Side-chain changes in a nanobody against a DUF4440 domain protein

The target was a DUF4440 domain-containing protein from Actinomycetota: MDATAGIHEGNEKFKRAVREADSATPPSLYTRDGKILPPNADAVSGSDSIADFWESFFELGITEARPVTQEVIPMGEYALEVGEFSVFSKDDLVDRGKIMVLWKKEDGVWKMHRDTWNSSVPLPEP

The starting binder was a nanobody (VHH): QVQLQESGGGLVQPGGSLRLSCAASGRTSSLFAYGWFRQAPGKGREFVASIRGDGGRTDYTDSVKGRFTISRDNAKNTMYLQMNNLKPEDTATYYCARGLAFMNLPSTPGYLHWGQGTQVTVSS

Backbone model:
């Protein structure tokens, strides 16, 4: 499966996990040594910690995430995805921004290796 | 179901002190952020203070700087607001709130869980 198709499939699984508040599946969407690199927080690595991250996310009431891929740069067994995201609590937009995700083909399956994003919502003025 | 519960409000004379508590149910996480907001009758909800789940960054609105202190006790899953040198203008219903640390903490859209509020009245 080429990188673009593999990334699309991975993103569809991720979107489904969010809609279903499934914190058990997301660790398998990352490589064995994959990391989540959120803004304003420490990096998250390891299956238990990745599950814990997504469980916190769902506990706060996030019900939908919409990644939109704009660019895929294949680099052999790796591929760089650049795009945008939006996240919702029910029908309310909670955050939007940009993603840059390094994907890696692991055991024939494209998985997130380094998952990073940052918000495009301006900080409140002082 | 209530996920945040405020306590510690009451009636106090000007110059007095109160300590508000916000007990959170559920797990603790360094990914959470906590805030206090207040609403006086006929006014909008106003940001007061916030603290990140890791206990690092705090923020305060200008009118409370030097008088109010926000803190957390991770073992008790509880956030506090120590309010000193209270003024009649501090009279309001105080709400605690919880959101994610990577969101815009001084604004209400970044907070997804809200308490029911506790009344603080400073008699003039």
């Amino acid at each position: 499966m080429d990188a673009t198709a593999g990334i699309h499939e991975g993103n569809e699984k991720f979107k489904r996990a969010v809609r279903e508040a499934d914190s058990a599946t997301p660790p398998s969407l990352y490589t064995r040594d994959g990391k989540i690199l959120p803004p304003n927080a420490d990096a998250v690595s390891g299956s238990d910690s990745i599950a814990d991250f997504w469980e916190s996310f769902f506990e706060l009431g996030i019900t939908e995430a919409r990644p939109v891929t704009q660019e895929v740069i294949p680099m052999g067994e790796y591929a760089l995805e650049v795009g945008e995201f939006s996240v919702f609590s029910k029908d309310d937009l909670v955050d939007r921004g940009k993603i840059m995700v390094l994907w890696k083909k692991e055991d024939g399956v494209w998985k997130m290796h380094r998952d990073t994003w940052n918000s495009s919502v301006p900080l409140p003025e002082p | 179901q209530v996920q945040l519960q405020e306590s510690g409000g009451g009636l106090v004379q000007p110059g007095g002190s109160l300590r508000l508590s916000c007990a959170a149910s559920g797990r603790t996480s360094s990914l959470f952020a906590y805030g206090w907001f207040r609403q006086a009758p006929g006014k909008g909800r106003e940001f007061v203070a916030s603290i990140r789940g890791d206990g690092g960054r705090t923020d305060y609105t200008d009118s409370v700087k030097g008088r109010f202190t926000i803190s957390r006790d991770n073992a008790k899953n509880t956030m506090y607001l120590q309010m000193n040198n209270l003024k009649p203008e501090d009279t309001a219903t105080y709400y605690c709130a919880r959101g994610l640390a990577f969101m815009n903490l001084p604004s209400t859209p970044g907070y997804l869980h809200w308490g029911q509020g506790t009344q603080v009245t400073v008699s003039s």

Residues are numbered sequentially along each chain, without an antibody numbering scheme. All structures and outcomes here were computed, and none was measured.

The site centered on a helical stretch of the target, where hydrophobic Phe53, Phe57 and Leu60 lay among Asp52, Ser56 and Glu59. The binder's CDR1 loop rested against this helix. CDR3 shared the helix and also reached the target's Pro38–Asn40 loop, Ile62, the strand residue Val94 and the Val121–Pro124 loop.

1. The first variant combined L31F/G110Q. In CDR1, Leu31 had rested against target Phe53 and Ser56, while Gly110 in CDR3 had no lasting contact. According to the prediction, the pair made the binder better at holding the target. Phe31 kept the leucine's partners and added target Val44 and Asp52, and Gln110 hydrogen-bonded to the backbone of target Val94, although binder Arg98 lost its salt bridge to target Glu59. The broader ring, the new hydrogen bond or both could explain the gain. Both changes were carried forward.

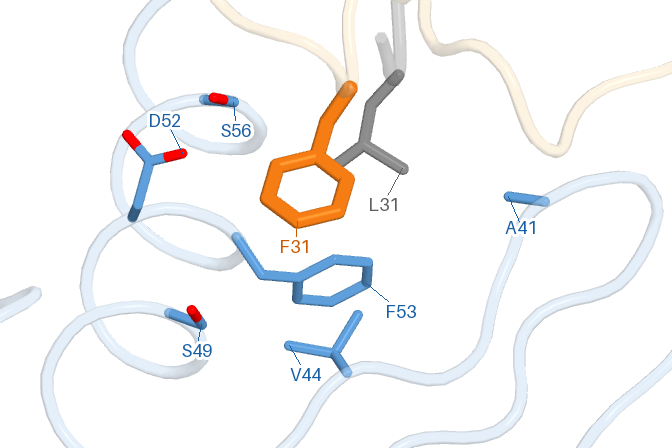
L31F is shown with the old side chain in gray, the new one in orange, and target residues including Val44, Asp52, Phe53 and Ser56 in blue. Here and below, any dashes link polar atoms that lie close in one sampled model; the text follows the consensus of the predictions, so the two can differ.

2. F31Y added a hydroxyl to the ring that touched target Val44, Asp52, Phe53 and Ser56. For this change, predicted binding to the target was steady. Tyr31 met the same residues, suggesting that the ring did the work and the hydroxyl added little. Phe31 was retained.

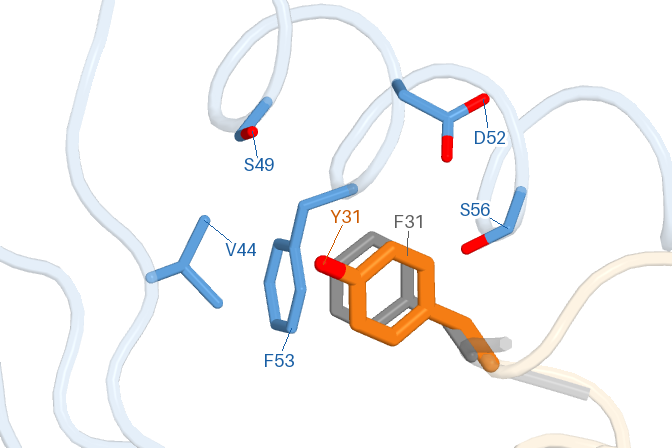
F31Y is shown beside target Val44, Asp52, Phe53 and Ser56.

3. R98Y replaced a CDR3 arginine that now only grazed target Leu60. The variant was expected to bind the target worse. Tyr98 sat more fully against Leu60, but binder Phe31, Phe32 and Leu100 lost contact with target Asp52, Glu59 and Ser56, respectively. Fitting in the rigid ring may have disturbed the neighboring side chains along the helix. Arg98 stayed.

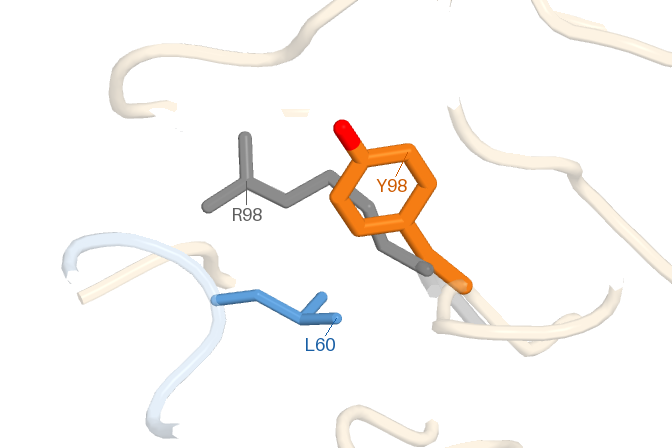
R98Y is shown next to target Leu60.

4. R27K exchanged one positive side chain for another in CDR1, where Arg27 formed salt bridges with target Asp52 and Glu59. The computed consequence was that binding held about level. Lys27 still lay against Glu59 but paired its charge with target Glu55, and binder Leu112 gained contact with target Ser89. This acidic face of the helix seemed to offer a positive charge alternative partners. Arg27 was kept.

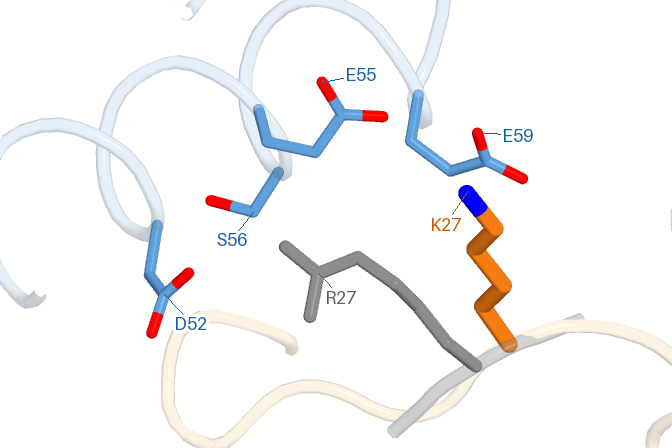
R27K is shown with target Asp52, Glu55, Ser56 and Glu59.

5. S29Q lengthened a CDR1 serine that had only brushed target Asp52 and Ser56. Relative to the best design so far, modelled binding deteriorated. Gln29 hydrogen-bonded to Asp52, and the backbone of binder Ala101 to target Asn40. However, binder Arg27 and Phe32 no longer nestled against target Glu59, and binder Pro106 lost touch with target Leu123. The hydrogen bonds apparently did not repay the lost packing, and the change was dropped.

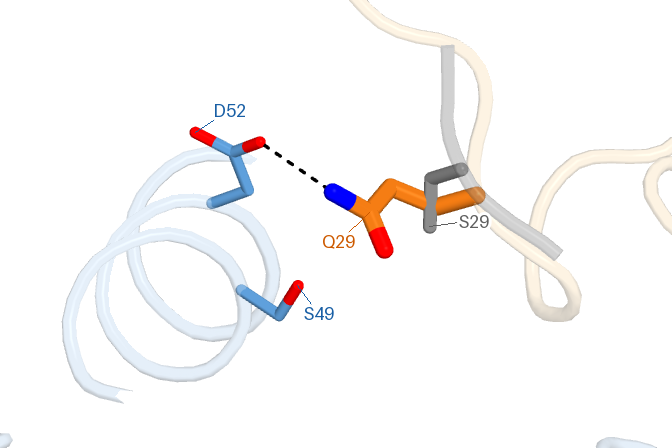
S29Q is shown near target Ser49 and Asp52, with the old binder superimposed on the new pose.

6. F32L removed a CDR1 ring that lay across target Ser56, Glu59 and Leu60. According to the prediction, this made the binder worse at holding the target. Leu32 kept only a faint contact with Ser56, probably because leucine lacked the reach and flat face needed to span that part of the helix. Phe32 remained.

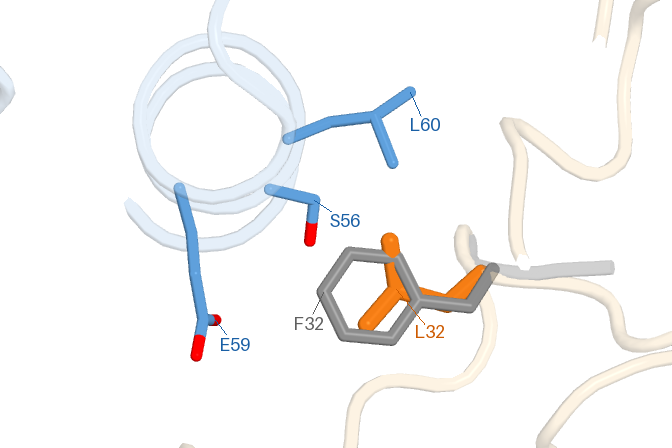
F32L is shown with target Ser56, Glu59 and Leu60.

7. F102T put a small, polar, branched residue in CDR3, where phenylalanine had touched target Pro38, Pro39, Phe53, Phe57 and Trp117. For F102T, predicted binding was higher. Thr102 kept Pro38, Pro39 and Phe53 but reached neither Phe57 nor Trp117, and binder Pro106 lost contact with target Leu123. These losses do not explain the gain, though the smaller residue may have let the loop settle with less strain. F102T joined L31F/G110Q in the best design so far.

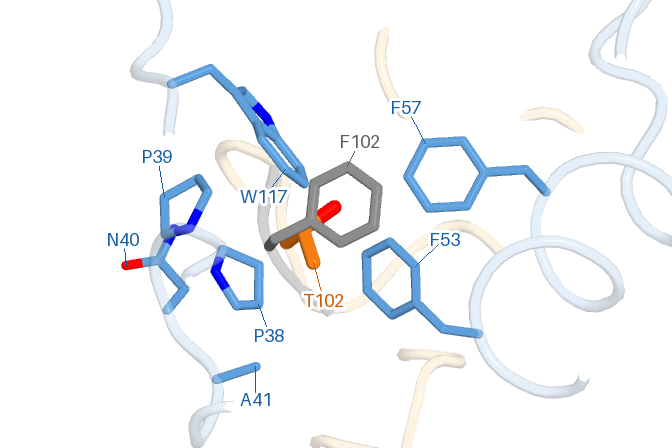
F102T is shown among target residues including Pro38, Pro39, Phe53, Phe57 and Trp117.

8. L100F enlarged a CDR3 leucine seated against target Ser56, Phe57 and Leu60. The variant was predicted to bind the target worse. Phe100 kept those partners and added target Phe53, binder Arg27 and Ser29 hydrogen-bonded to Ser56, and binder Gln110 settled against target Val94. The added contacts leave the decline unexplained; perhaps the ring fitted awkwardly in a space that suited leucine. Leu100 was retained.

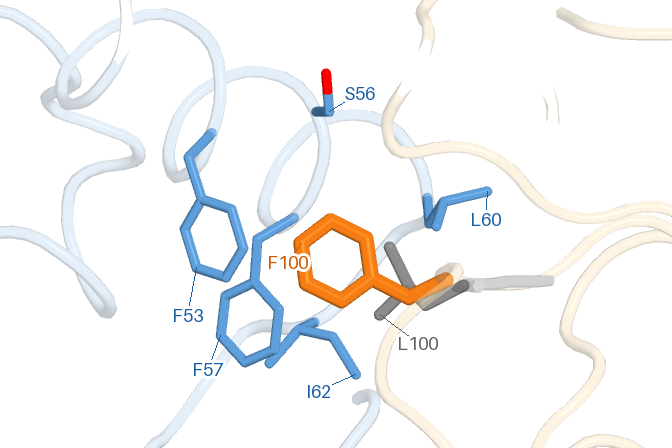
L100F is shown with target Phe53, Ser56, Phe57, Leu60 and Ile62.

9. F31V shortened the CDR1 residue that, in the best design so far, touched target Val44 and Phe53. The consequence in the model was that binding worsened. Val31 reached only Phe53, and binder Phe32 lost target Glu59, although hydrogen bonds appeared from binder Ser29 to target Ser56 and from the binder's Ala101 backbone to target Asn40. Together with the tolerated tyrosine, this suggested that position 31 benefited from a ring long enough to reach Val44. Phe31 stayed.

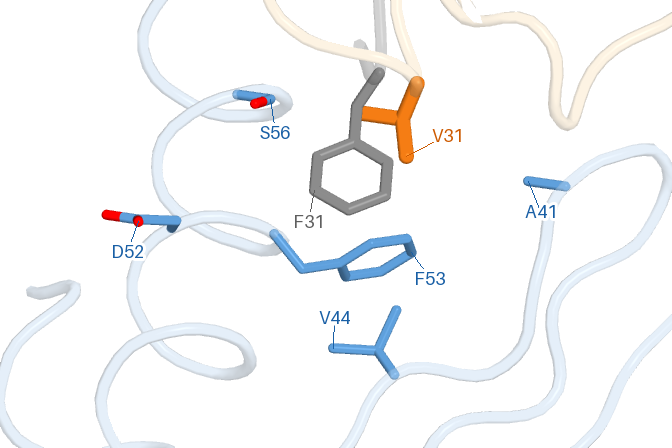
F31V is shown beside target Ala41, Val44, Asp52, Phe53 and Ser56.

10. G99E/A101N enlarged two small CDR3 residues. Gly99 had made only glancing contact with target Leu60, as had Ala101 with target Asn40. Relative to the best design so far, predicted binding deteriorated sharply. Glu99 still hardly met Leu60, while Asn101 hydrogen-bonded to the Asn40 backbone. Binder Val2, Arg27 and Ser29 gained contacts on the helix, but binder Phe32 lost Leu60. A poorly accommodated charge or a distorted loop could have been responsible, and neither change was tested alone. Both were discarded.

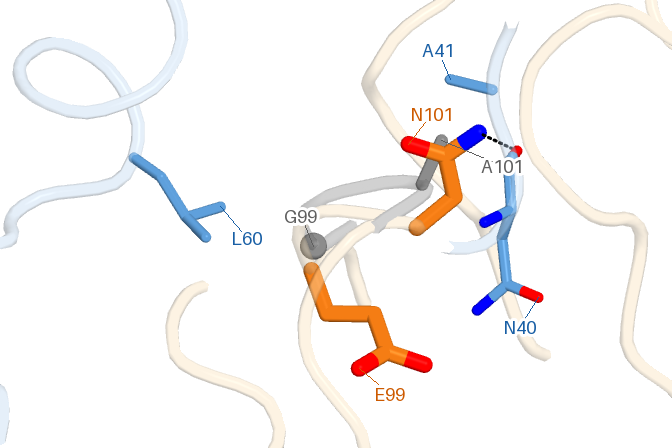
G99E/A101N is shown with target Asn40, Ala41 and Leu60.

11. G26A added a methyl group to a CDR1 glycine that skimmed target Glu59. According to the prediction, the binder became worse at holding the target. Ala26 was just as peripheral, and its neighbor Arg27 stopped lying closely against Glu59. Glycine allows backbone angles that other residues disfavor, and the loop may have relied on that freedom. Gly26 was kept.

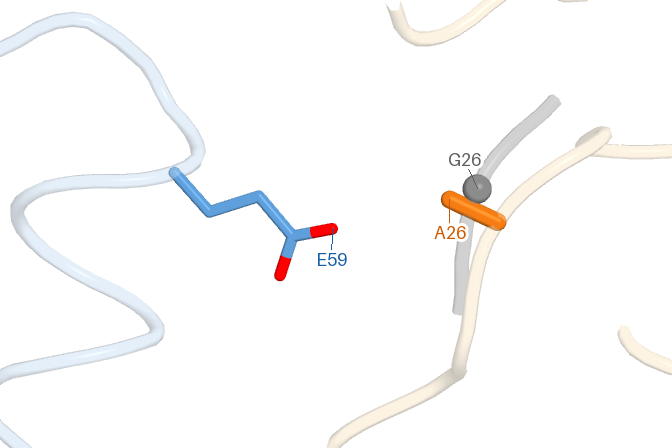
G26A is shown near target Glu59.

12. L112Y introduced a hydroxyl-bearing ring where a CDR3 leucine met target Leu60, Ile62 and Val94. For L112Y, computed binding was much lower. Tyr112 touched the same residues, but binder Met103 lost Val94, and binder Gln110 and His113 lost their hydrogen bonds to the backbones of Val94 and Leu60. The bulkier side chain probably displaced this part of CDR3, at a cost that new hydrogen bonds from binder Arg27 and Ser29 to target Ser56 did not offset. Leu112 remained.

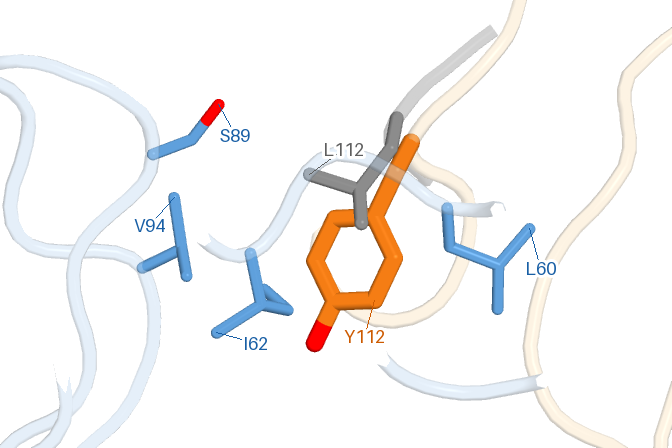
L112Y is shown with target Leu60, Ile62, Ser89 and Val94.

13. G26R put a positive side chain on the CDR1 glycine at the fringe of target Glu59. The variant was expected to bind the target less well. Arg26 formed no salt bridge and scarcely touched the glutamate, while binder Phe32 lost target Leu60. Since both alanine and arginine fared worse, the loss of glycine itself was a likely cause. The change was dropped.

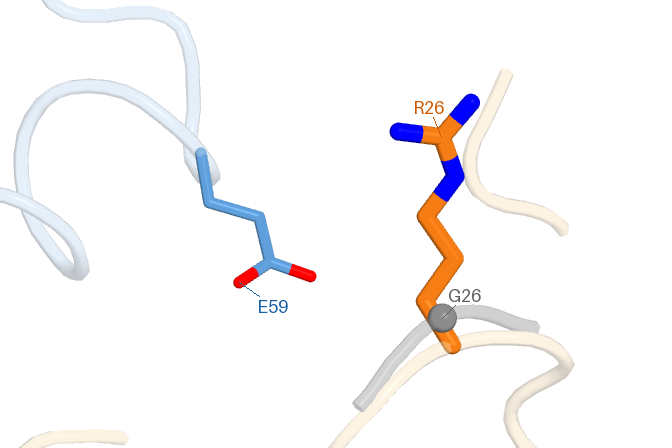
G26R is shown near target Glu59.

14. N104S shortened a CDR3 asparagine that hydrogen-bonded to the backbone of target Val121 and leaned on target Leu123. The predicted consequence was that binding worsened. Ser104 made no persistent contact, apparently being too short to reach that loop, although the backbone of binder Ala101 gained a hydrogen bond to target Asn40. Asn104 was retained.

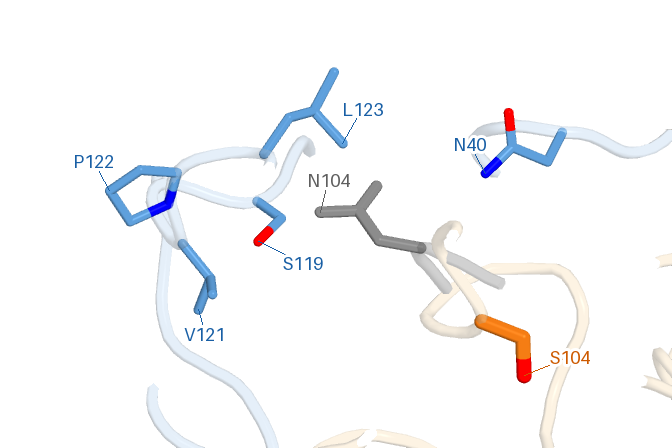
N104S is shown with target Asn40, Ser119, Val121, Pro122 and Leu123.

15. P106F swapped in an aromatic side chain for a CDR3 proline that rested on target Pro124. Relative to the best design so far, modelled binding improved. Phe106 covered both Leu123 and Pro124 of the target, and binder Phe31 regained target Ser56, while binder Asn104 lost its hydrogen bond to target Val121. Wider hydrophobic contact with the loop plausibly outweighed that loss. P106F was carried forward.

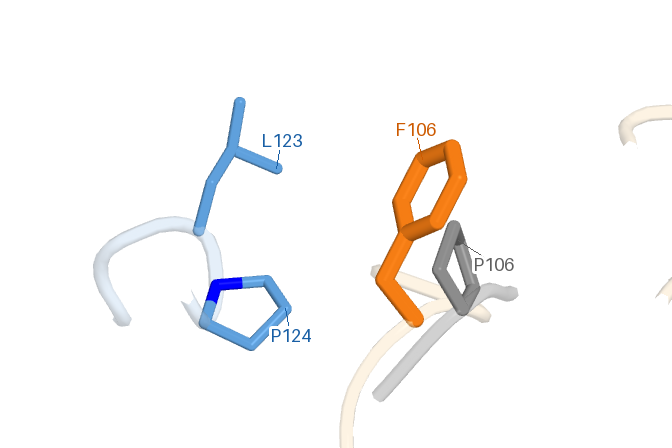
P106F is shown beside target Leu123 and Pro124.

16. N104G removed the side chain of an asparagine that now only lightly touched target Val121, Pro122 and Leu123. According to the prediction, this left the binder worse at holding the target. Gly104 had no stable contact, binder Phe31 lost target Asp52, and the hydrogen bonds from binder Thr102 to target Asn40 and from binder Gln110 to target Val94 disappeared. Taken with the serine result, this suggested that asparagine's reach helped seat CDR3, and glycine may have loosened the loop further. Asn104 stayed.

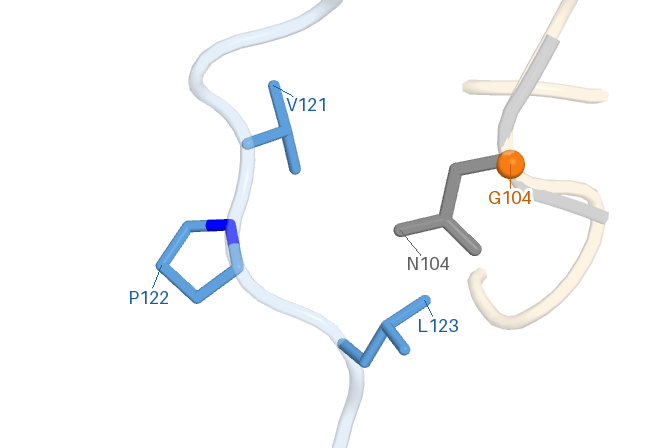
N104G is shown with target Val121, Pro122 and Leu123.

17. L112V trimmed the CDR3 leucine that lay against target Leu60, Ile62 and Val94. For L112V, predicted binding was lower. Val112 no longer reached Ile62, and binder Phe32 and Arg98 lost their packing against Leu60. Hydrogen bonds appeared from binder Arg27 and Ser29 to target Ser56, and from binder Asn104 to the backbone of target Pro122. Valine seemed too small for a patch where tyrosine had seemed too large, and Leu112 was kept.

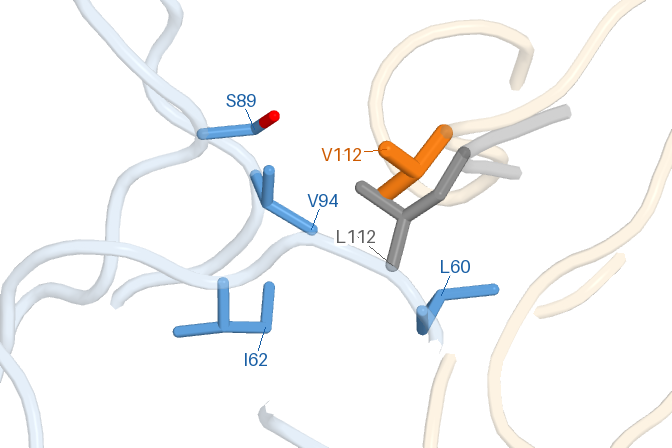
L112V is shown with target Leu60, Ile62, Ser89 and Val94.

The best design overall carried L31F/F102T/P106F/G110Q. Its interface was modelled with confidence, and it was predicted to bind far better than the starting nanobody.

Its sequence was: QVQLQESGGGLVQPGGSLRLSCAASGRTSSFFAYGWFRQAPGKGREFVASIRGDGGRTDYTDSVKGRFTISRDNAKNTMYLQMNNLKPEDTATYYCARGLATMNLFSTPQYLHWGQGTQVTVSS

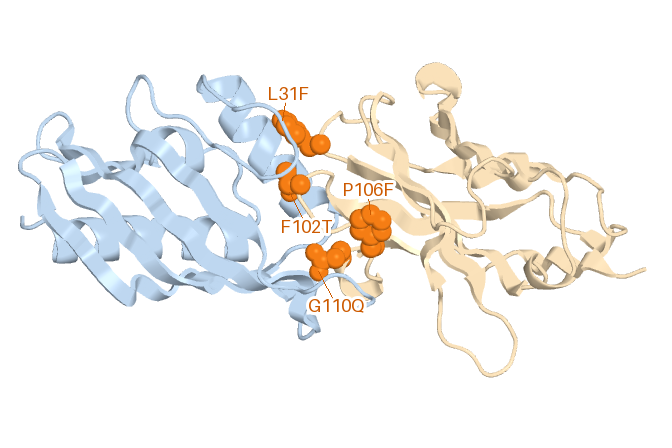
The whole final complex is shown with the target in pale blue, the binder in pale orange, and the side chains that differ from the start as orange spheres.

Against this target, the predictions favored well-fitted hydrophobic side chains along the helix. That meant an aromatic ring at binder position 31 reaching target Val44 and Phe53, phenylalanine at 32 over target Ser56 and Leu60, and leucines at 100 and 112 around target Leu60. A positive residue at binder position 27, either arginine or lysine, suited the helix's acidic side chains. Toward the target's loops, the predictions preferred threonine to phenylalanine at binder position 102, asparagine at 104, and phenylalanine at 106 against target Leu123 and Pro124. Binder Gln110 and His113 supplied hydrogen bonds to the target backbone, although neither was tested alone.

The predictions disfavored replacing binder Gly26, shrinking the residues at 31, 32, 104 or 112, and placing rings at 98, 100 or especially 112. They also went against glutamine at 29 and, strongly, the G99E/A101N pair. Added hydrogen bonds often accompanied weaker predicted binding when existing packing was lost, so the predictions favored the fit of the whole interface over any one new contact.